# Substitutions in a minibinder against Colicin

The target is Colicin, or possibly one domain of it: MKIPDWLLLALWRSMIGEVYSDIRAVAVSLSEERQLTIRYYLDREPTDFDWESLEVVATNLSAQIGTDKIAHVELECEFSDLPVGKLDFMDGVVYSRREYDMPQ

The starting minibinder: SAARILELIQQLQAAVDAKDEARQKEIVEQLLAELPNSKEYQRMHRIGRLHLRYLEMAKTAGPGEKAVLQVLRKALANRWFSSHAHIIKKRNQ

Computed backbone of the complex, before any changes:
């Protein structure tokens, strides 16, 4: 399953100015009932800051699209130390931090 | 109660539509005081804190930034309603 282009564009616009270095990836799923899940994968345990950041993204998205396209947005934050290729990207990834060949 | 929280959310939506920032602050503070302090309401508490942040930012914002903040607060009014409706829906299942 793939996320539609209109949603991908809206998600990208919603994340402008909101991405920070602790976010490893942002994955999404969209159900047939038009329930969107947005998940942050973080490189440390989530705090209130991360949950609030994700709520900002959801608010930005709601400012762009109507409820006839997305009925509800579920939010998820989780820490993972898995290699990026092992992360569950659900229906698609909308952001992925560069993690290869990084300076120490 | 659920009915009381819904009434406050409806009043908040009206205050947002009216661009009445002082009224919005009053209602959001009352919502934050009355919302249960439980895990299932954590998201609504975050929405409330964000609403207060946007109101505070608007105090020193120029006209363009104020217009953006009003759009965001209108989107937040819908987020308030959706989040509360979702809790009620889950309880009825």
């Amino acid at each position: 399953m793939k996320i539609p282009d209109w949603l991908l564009l809206a998600l990208w616009r919603s994340m402008i100015g909101e991405v920070y270095s602790d976010i490893r990836a942002v994955a999404v799923s969209l159900s047939e009932e038009r329930q969107l899940t947005i998940r942050y994968y973080l490189d440390r345990e989530p705090t209130d800051f991360d949950w609030e950041s994700l709520e900002v993204v959801a608010t930005n998205l709601s400012a762009q699209i109507g409820t006839d396209k997305i009925a509800h947005v579920e939010l998820e934050c989780e820490f993972s130390d898995l290699p990026v290729g092992k992360l569950d990207f659900m229906d698609g990834v909308v952001y992925s931090r560069r993690e290869y060949d990084m300076p120490q | 109660s659920a009915a009381r929280i819904l009434e406050l959310i409806q009043q908040l939506q009206a205050a947002v539509d009216a661009k009445d920032e002082a009224r919005q602050k009053e209602i959001v503070e009352q919502l934050l005081a009355e919302l249960p302090n439980s895990k299932e309401y954590q998201r609504m508490h975050r929405i409330g804190r964000l609403h207060l942040r946007y109101l505070e930012m608007a105090k020193t914002a120029g006209p363009g930034e104020k217009a953006v903040l009003q759009v965001l607060r209108k989107a937040l009014a819908n987020r308030w309603f959706s989040s509360h409706a979702h809790i009620i829906k889950k309880r009825n299942q």

Every structure and binding outcome here comes from prediction, with nothing measured in the laboratory.

## Step 1: I47→L, R53→V, A75→G

Problem: How does the starting binder fare with I47→L and R53→V in helix 3, plus A75→G in helix 4?

Solution: These substitutions are expected to hurt greatly. Binder I47 originally rests against target E55, R53 forms a salt bridge with target E52, and A75 fits against target S62 and A63. The variant has no reliable placement on the target. Losing a charge pair and putting flexible glycine in a helix may both contribute. The start remains the working design.

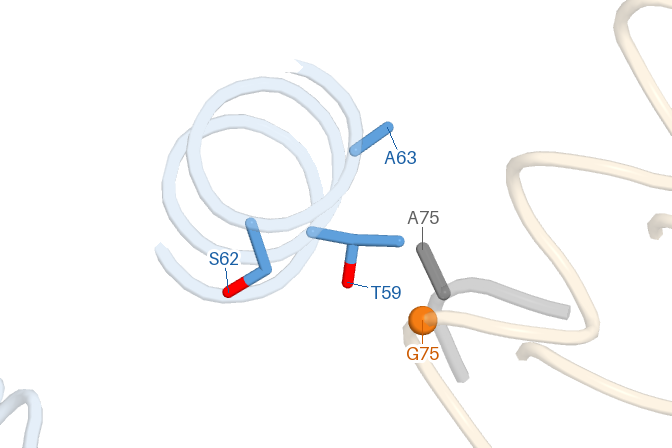
A75→G beside target T59, S62 and A63, with the old side chain gray, the new one orange and target residues blue. Only one of the repeated predictions is pictured each time, with dashes for its possible hydrogen bonds; the text goes by what most predictions agree on, which may be fewer bonds.

## Step 2: L72→I, L76→H

Problem: What follows from L72→I and L76→H in the binder's helix 4?

Solution: The pair is expected to hurt and is dropped. Position 72 still grazes target T59 and N60, and histidine, like leucine, lies against target T59. Elsewhere, binder R43 stops packing against target E55, and binder S82 loses its hydrogen bond to target H72. The new shapes may shift how the helices sit.

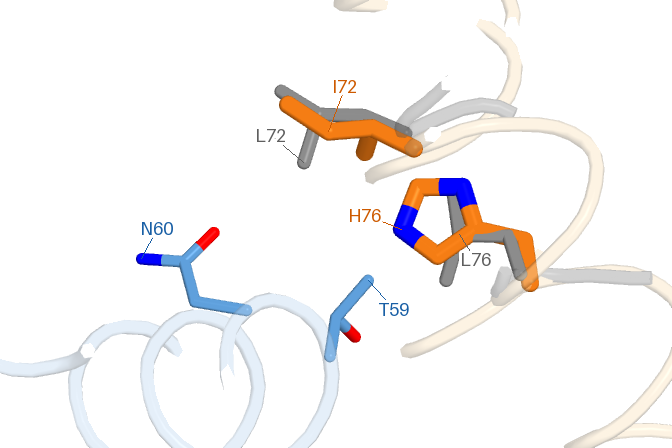
L76→H and L72→I with target T59 and N60.

## Step 3: R43→N, R53→E

Problem: What if two helix 3 arginines change, through R43→N and R53→E?

Solution: This is expected to hurt, so both arginines stay. Binder R43 packs against target E55 and L75, pairs with the former's charge and hydrogen-bonds to the backbone of target V73. The shorter asparagine only brushes target W51 and L75. Binder E53 loses the salt bridge to target E52, which probably repels it.

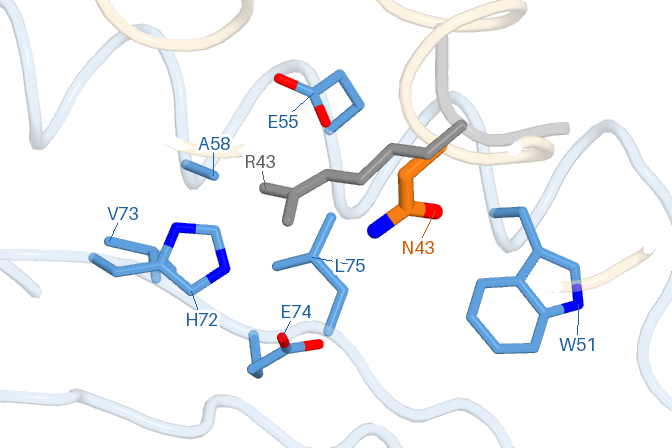
R43→N among target W51, E55, V73 and L75.

## Step 4: Y54→I, L76→V

Problem: How do Y54→I in helix 3 and L76→V in helix 4 affect the binder?

Solution: They are expected to hurt severely, and neither is kept. Binder Y54 skims target V56 and L76 sits on target T59, whereas the variant finds no dependable binding position. Both replacements are smaller and branch close to the backbone, which may cost reach and helix stability.

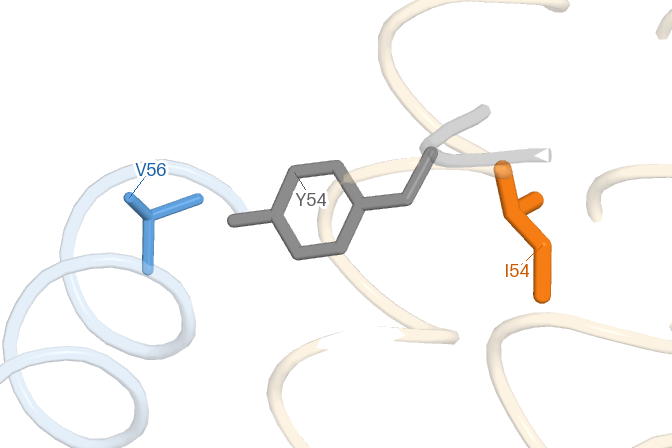
Y54→I next to target V56.

## Step 5: R46→K, R53→G, L76→H

Problem: What do R46→K and R53→G in helix 3 do alongside L76→H in helix 4?

Solution: The combination is expected to hurt badly and is discarded. Binder R46, R53 and L76 meet target W51, E52 and T59, respectively, but the variant cannot be placed with confidence. Glycine cannot form a salt bridge and may loosen the helix, though its share of the damage is unknown.

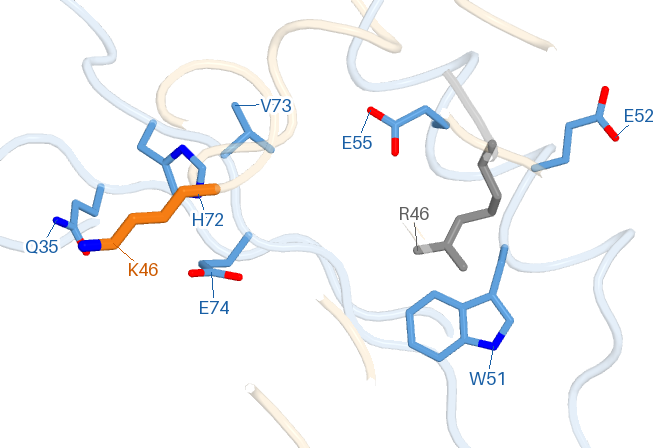
R46→K laid onto the earlier design's pose, near target W51, E52 and E55.

## Step 6: R43→P, L76→F, R79→E

Problem: Where does R43→P in helix 3 lead when helix 4 takes L76→F and R79→E?

Solution: The set is expected to hurt greatly, leaving the working design unchanged. Binder R43 and R79 both form salt bridges with target E55, while L76 and R79 press on target T59. No convincing complex emerges afterward. Proline may distort the helix, glutamate would face another acid, and phenylalanine may crowd the surface.

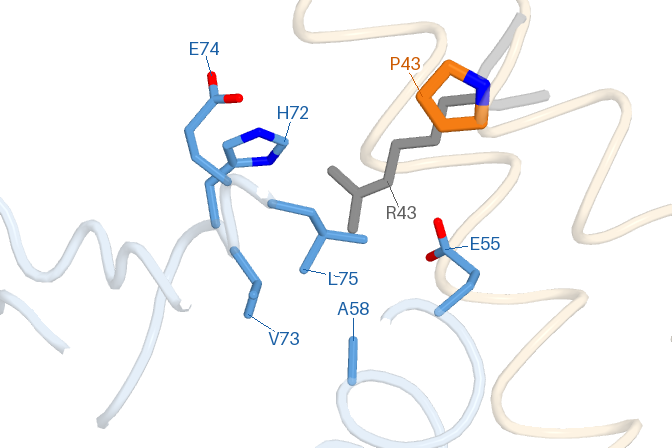
R43→P overlaid on the earlier pose, with target E55, V73 and L75.

## Step 7: R43→Q, S83→N

Problem: What happens with R43→Q in helix 3 and S83→N in helix 4?

Solution: The pair is expected to help greatly and enters the working design. Binder Q43 keeps the hydrogen bond to the backbone of target V73 and the packing against target L75. It gives up the salt bridge to target E55, which binder R46 now supplies. Binder N83 lightly touches target H72, while binder S82 loses its hydrogen bond there. Glutamine may offer reach that asparagine lacked at position 43, but neither substitution is tested alone.

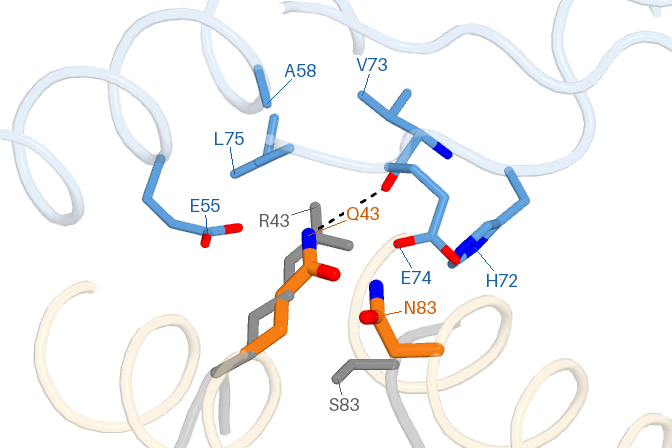
R43→Q and S83→N with target E55, H72, V73 and L75.

## Step 8: R53→K, I88→M

Problem: How does this working design respond to R53→K in helix 3 and I88→M in helix 4?

Solution: Together they are expected to hurt, and they are set aside. Binder R53 has no stable partner in this model, whereas K53 pairs with target E52. Position 88 stays off the target. Binder S82 gains a hydrogen bond to the backbone of target A71, and R46 loses its packing against target E55. These mixed changes do not clearly explain the result.

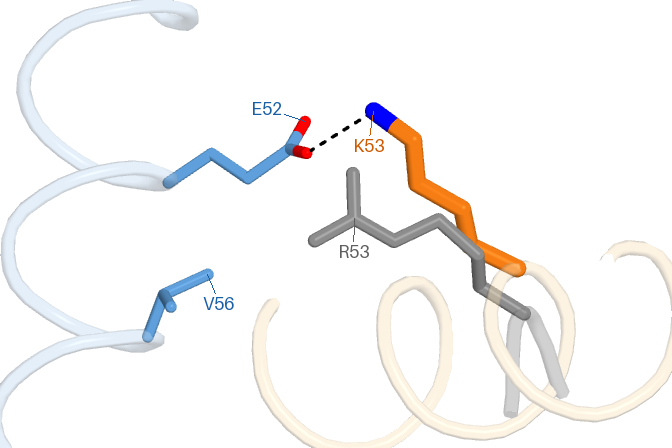
R53→K near target E52 and V56.

## Step 9: L50→E, Y54→L, R79→K

Problem: What comes of L50→E and Y54→L in helix 3, with R79→K in helix 4?

Solution: They are expected to hurt heavily and are rejected. Binder L50 covers target E55 and V56, Y54 grazes target V56 and T59, and R79 pairs with target E55 while lying along target A58, T59 and S62. The variant's placement is uncertain. Glutamate probably suits this acidic neighborhood poorly, and lysine offers fewer hydrogen bonds than arginine.

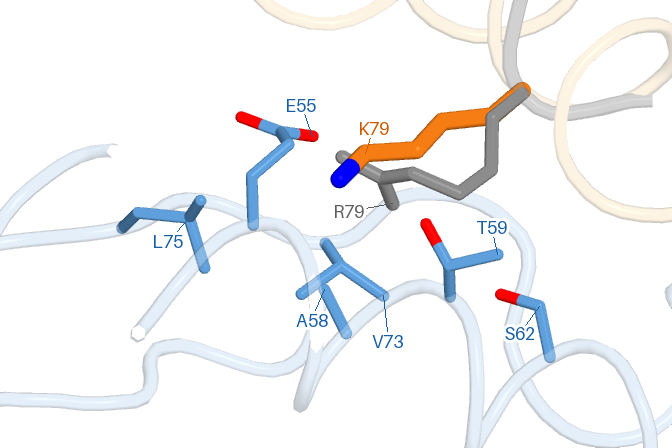
R79→K superimposed on the earlier pose, beside target E55, A58, T59 and S62.

## Step 10: V71→L, R79→V

Problem: What is the effect of V71→L and R79→V in helix 4?

Solution: This pair is expected to hurt greatly and is not retained. Binder V71 makes only glancing contact with target A63, while R79 spans the target helix from E55 to S62. No trustworthy bound arrangement remains. Valine has neither arginine's charge nor its length, making position 79 the likelier cause.

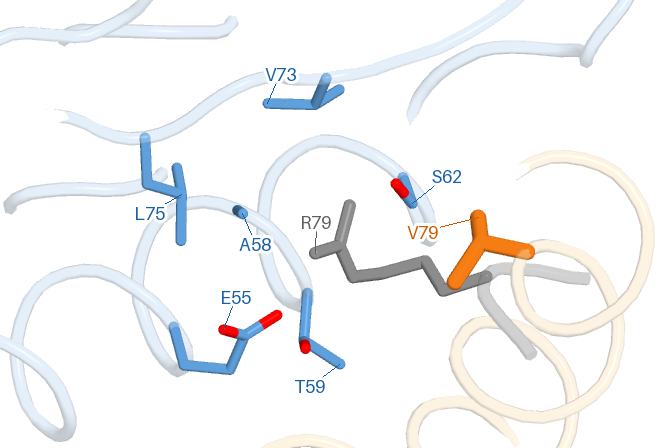
R79→V laid onto the earlier pose, with target E55, T59 and S62.

## Step 11: R46→L, I47→R, A75→N

Problem: How does the binder take R46→L and I47→R in helix 3, plus A75→N in helix 4?

Solution: The trio is expected to hurt severely, so the working design stands. Binder R46 leans on target W51 and pairs with target E55, which I47 also touches, while A75 nestles against target S62 and A63. The variant settles into no clear position. Moving the arginine along the helix may misdirect its charge, and asparagine may be too bulky for alanine's place.

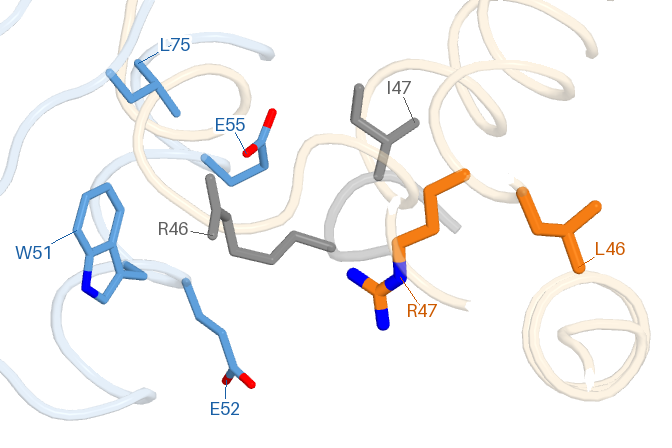
R46→L and I47→R overlaid on the earlier pose, near target W51, E52 and E55.

## Step 12: V68→E, R73→M, I88→M

Problem: What do V68→E, R73→M and I88→M in the binder's helix 4 bring?

Solution: They are expected to help, and all three carry forward. None of these positions holds a lasting target contact before or after. Elsewhere, binder R46 and R49 gain salt bridges to target D48, with R46 leaving target E55. Binder R79 gains a hydrogen bond to the backbone of target V73 and stops packing against target T59. The benefit appears indirect, and the contacts do not reveal which substitution causes it.

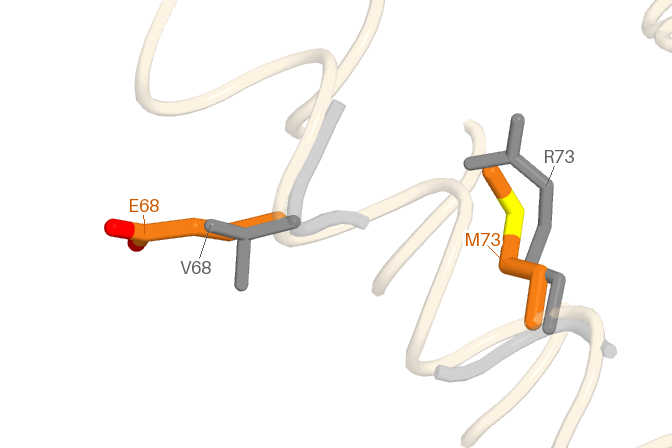
V68→E and R73→M, with no target residue close enough to draw.

## Step 13: R53→H, L76→S

Problem: What if helix 3 receives R53→H and helix 4 receives L76→S?

Solution: The change is expected to hurt and is dropped. Histidine, shorter and mostly neutral, loses the salt bridge to target E52. Serine only skims target T59, which leucine covered. Binder L50 picks up packing against target T59, and R79 against target S62, apparently without making up the loss.

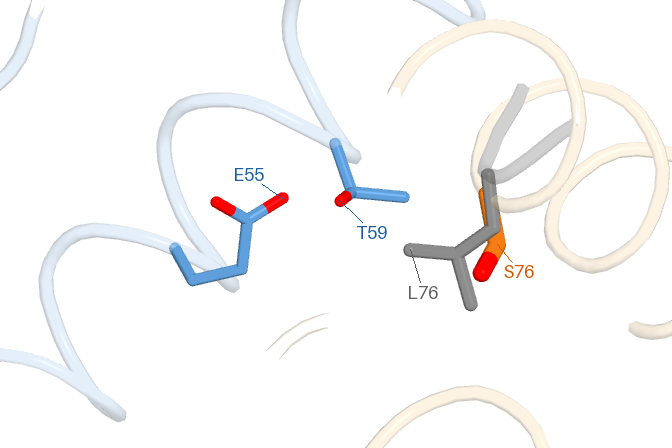
L76→S beside target E55 and T59.

## Step 14: R46→V, L50→F, S82→G

Problem: How do R46→V and L50→F in helix 3 combine with S82→G in helix 4?

Solution: They are expected to hurt greatly, and none is adopted. Binder position 46 trades its salt bridge to target D48 and contact with target W51 for packing against target E52 and E55. Binder F50 adds contact with target E52, and G82 hydrogen-bonds to target H72 through its backbone. Binder R49 and R53 also lose their salt bridges. Nonpolar contact seems a poor replacement for charge pairing on this acidic patch.

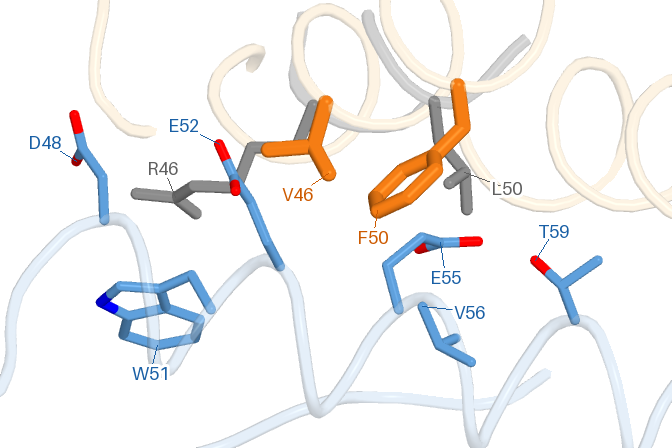
L50→F and R46→V among target D48, W51, E52, E55 and V56.

## Step 15: R53→K, W80→L

Problem: What results from R53→K in helix 3 with W80→L in helix 4?

Solution: This pairing is expected to help and joins the working design. Binder K53 keeps the salt bridge to target E52 and also packs against it, while position 80 has no persistent target contact either way. Binder Q43 leaves target E55 and L75 and regains its hydrogen bond to the backbone of target V73. Binder R46 returns from target D48 to E55. Since R53→K also appears in step 8, the gain may depend on W80→L or the surrounding sequence.

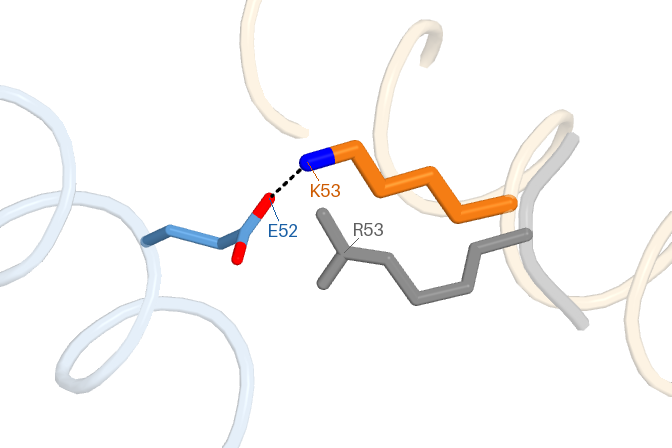
R53→K with target E52.

## Step 16: I47→N, K53→Y

Problem: Where do I47→N and K53→Y in helix 3 leave the binder?

Solution: They are expected to hurt badly and are discarded. Binder N47 grazes target E55 much as isoleucine does, but tyrosine loses both the packing and the salt bridge with target E52. Binder R79 also loses hydrogen bonds to target T59 and the target E55 backbone. These losses seem to outweigh new contacts from binder Q43 and H86 to target L75 and E74.

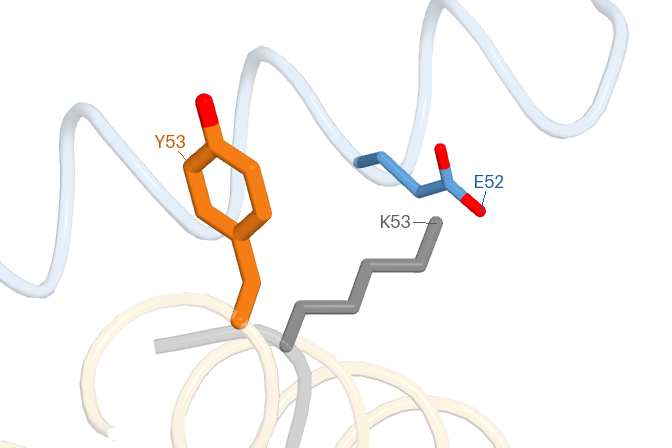
K53→Y beside target E52.

## Step 17: R46→K, K53→R, N83→H

Problem: What about R46→K and K53→R in helix 3, together with N83→H in helix 4?

Solution: The set is expected to hurt greatly and is not kept. Binder K46 still touches target W51 but lets go of target E55. Binder R53 keeps only the salt bridge to target E52, and H83 packs against target H72. Despite some gains elsewhere, binder Q43 and R79 lose hydrogen bonds to the target backbone, and binder L72 loses its packing on target T59. Side-chain shape seems to matter even when charge is preserved.

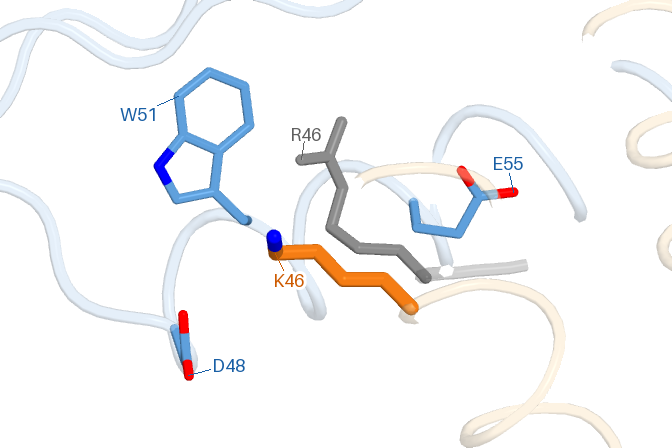
R46→K near target D48, W51 and E55.

## What this target wants from a binder

The best design overall comes from step 15: SAARILELIQQLQAAVDAKDEARQKEIVEQLLAELPNSKEYQQMHRIGRLHLKYLEMAKTAGPGEKAELQVLMKALANRLFSNHAHIMKKRNQ

It carries R43→Q, R53→K, V68→E, R73→M, W80→L, S83→N and I88→M. Together these are expected to help greatly relative to the start, and the interface is predicted with confidence.

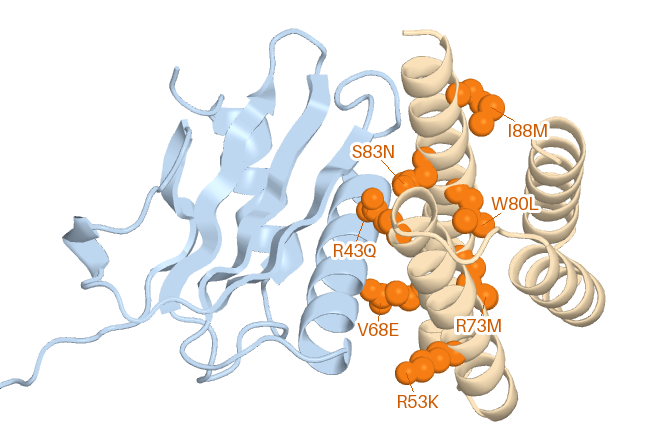
The final complex, with the target pale blue, the binder pale orange and side chains that differ from the start as orange spheres.

On binder helix 3, the predictions favor long, positive side chains facing the target's acids: arginine at 46 for target W51 and E55, and, in this sequence, lysine at 53 for target E52. They also favor glutamine at 43, reaching the backbone of target V73, and leucine at 50, covering target E55 and V56.

On helix 4, they favor arginine at 79, which combines a salt bridge to target E55 with hydrogen bonds and packing. Leucines at 72 and 76 cover target T59, a small alanine at 75 fits target S62 and A63, and histidine at 86 meets target H72.

The predictions disfavor variants that put acids at binder positions 50, 53 or 79, introduce glycine or proline into these helices, or replace R46, L76 or R79. Because the substitutions always come in groups, each of these preferences remains an inference.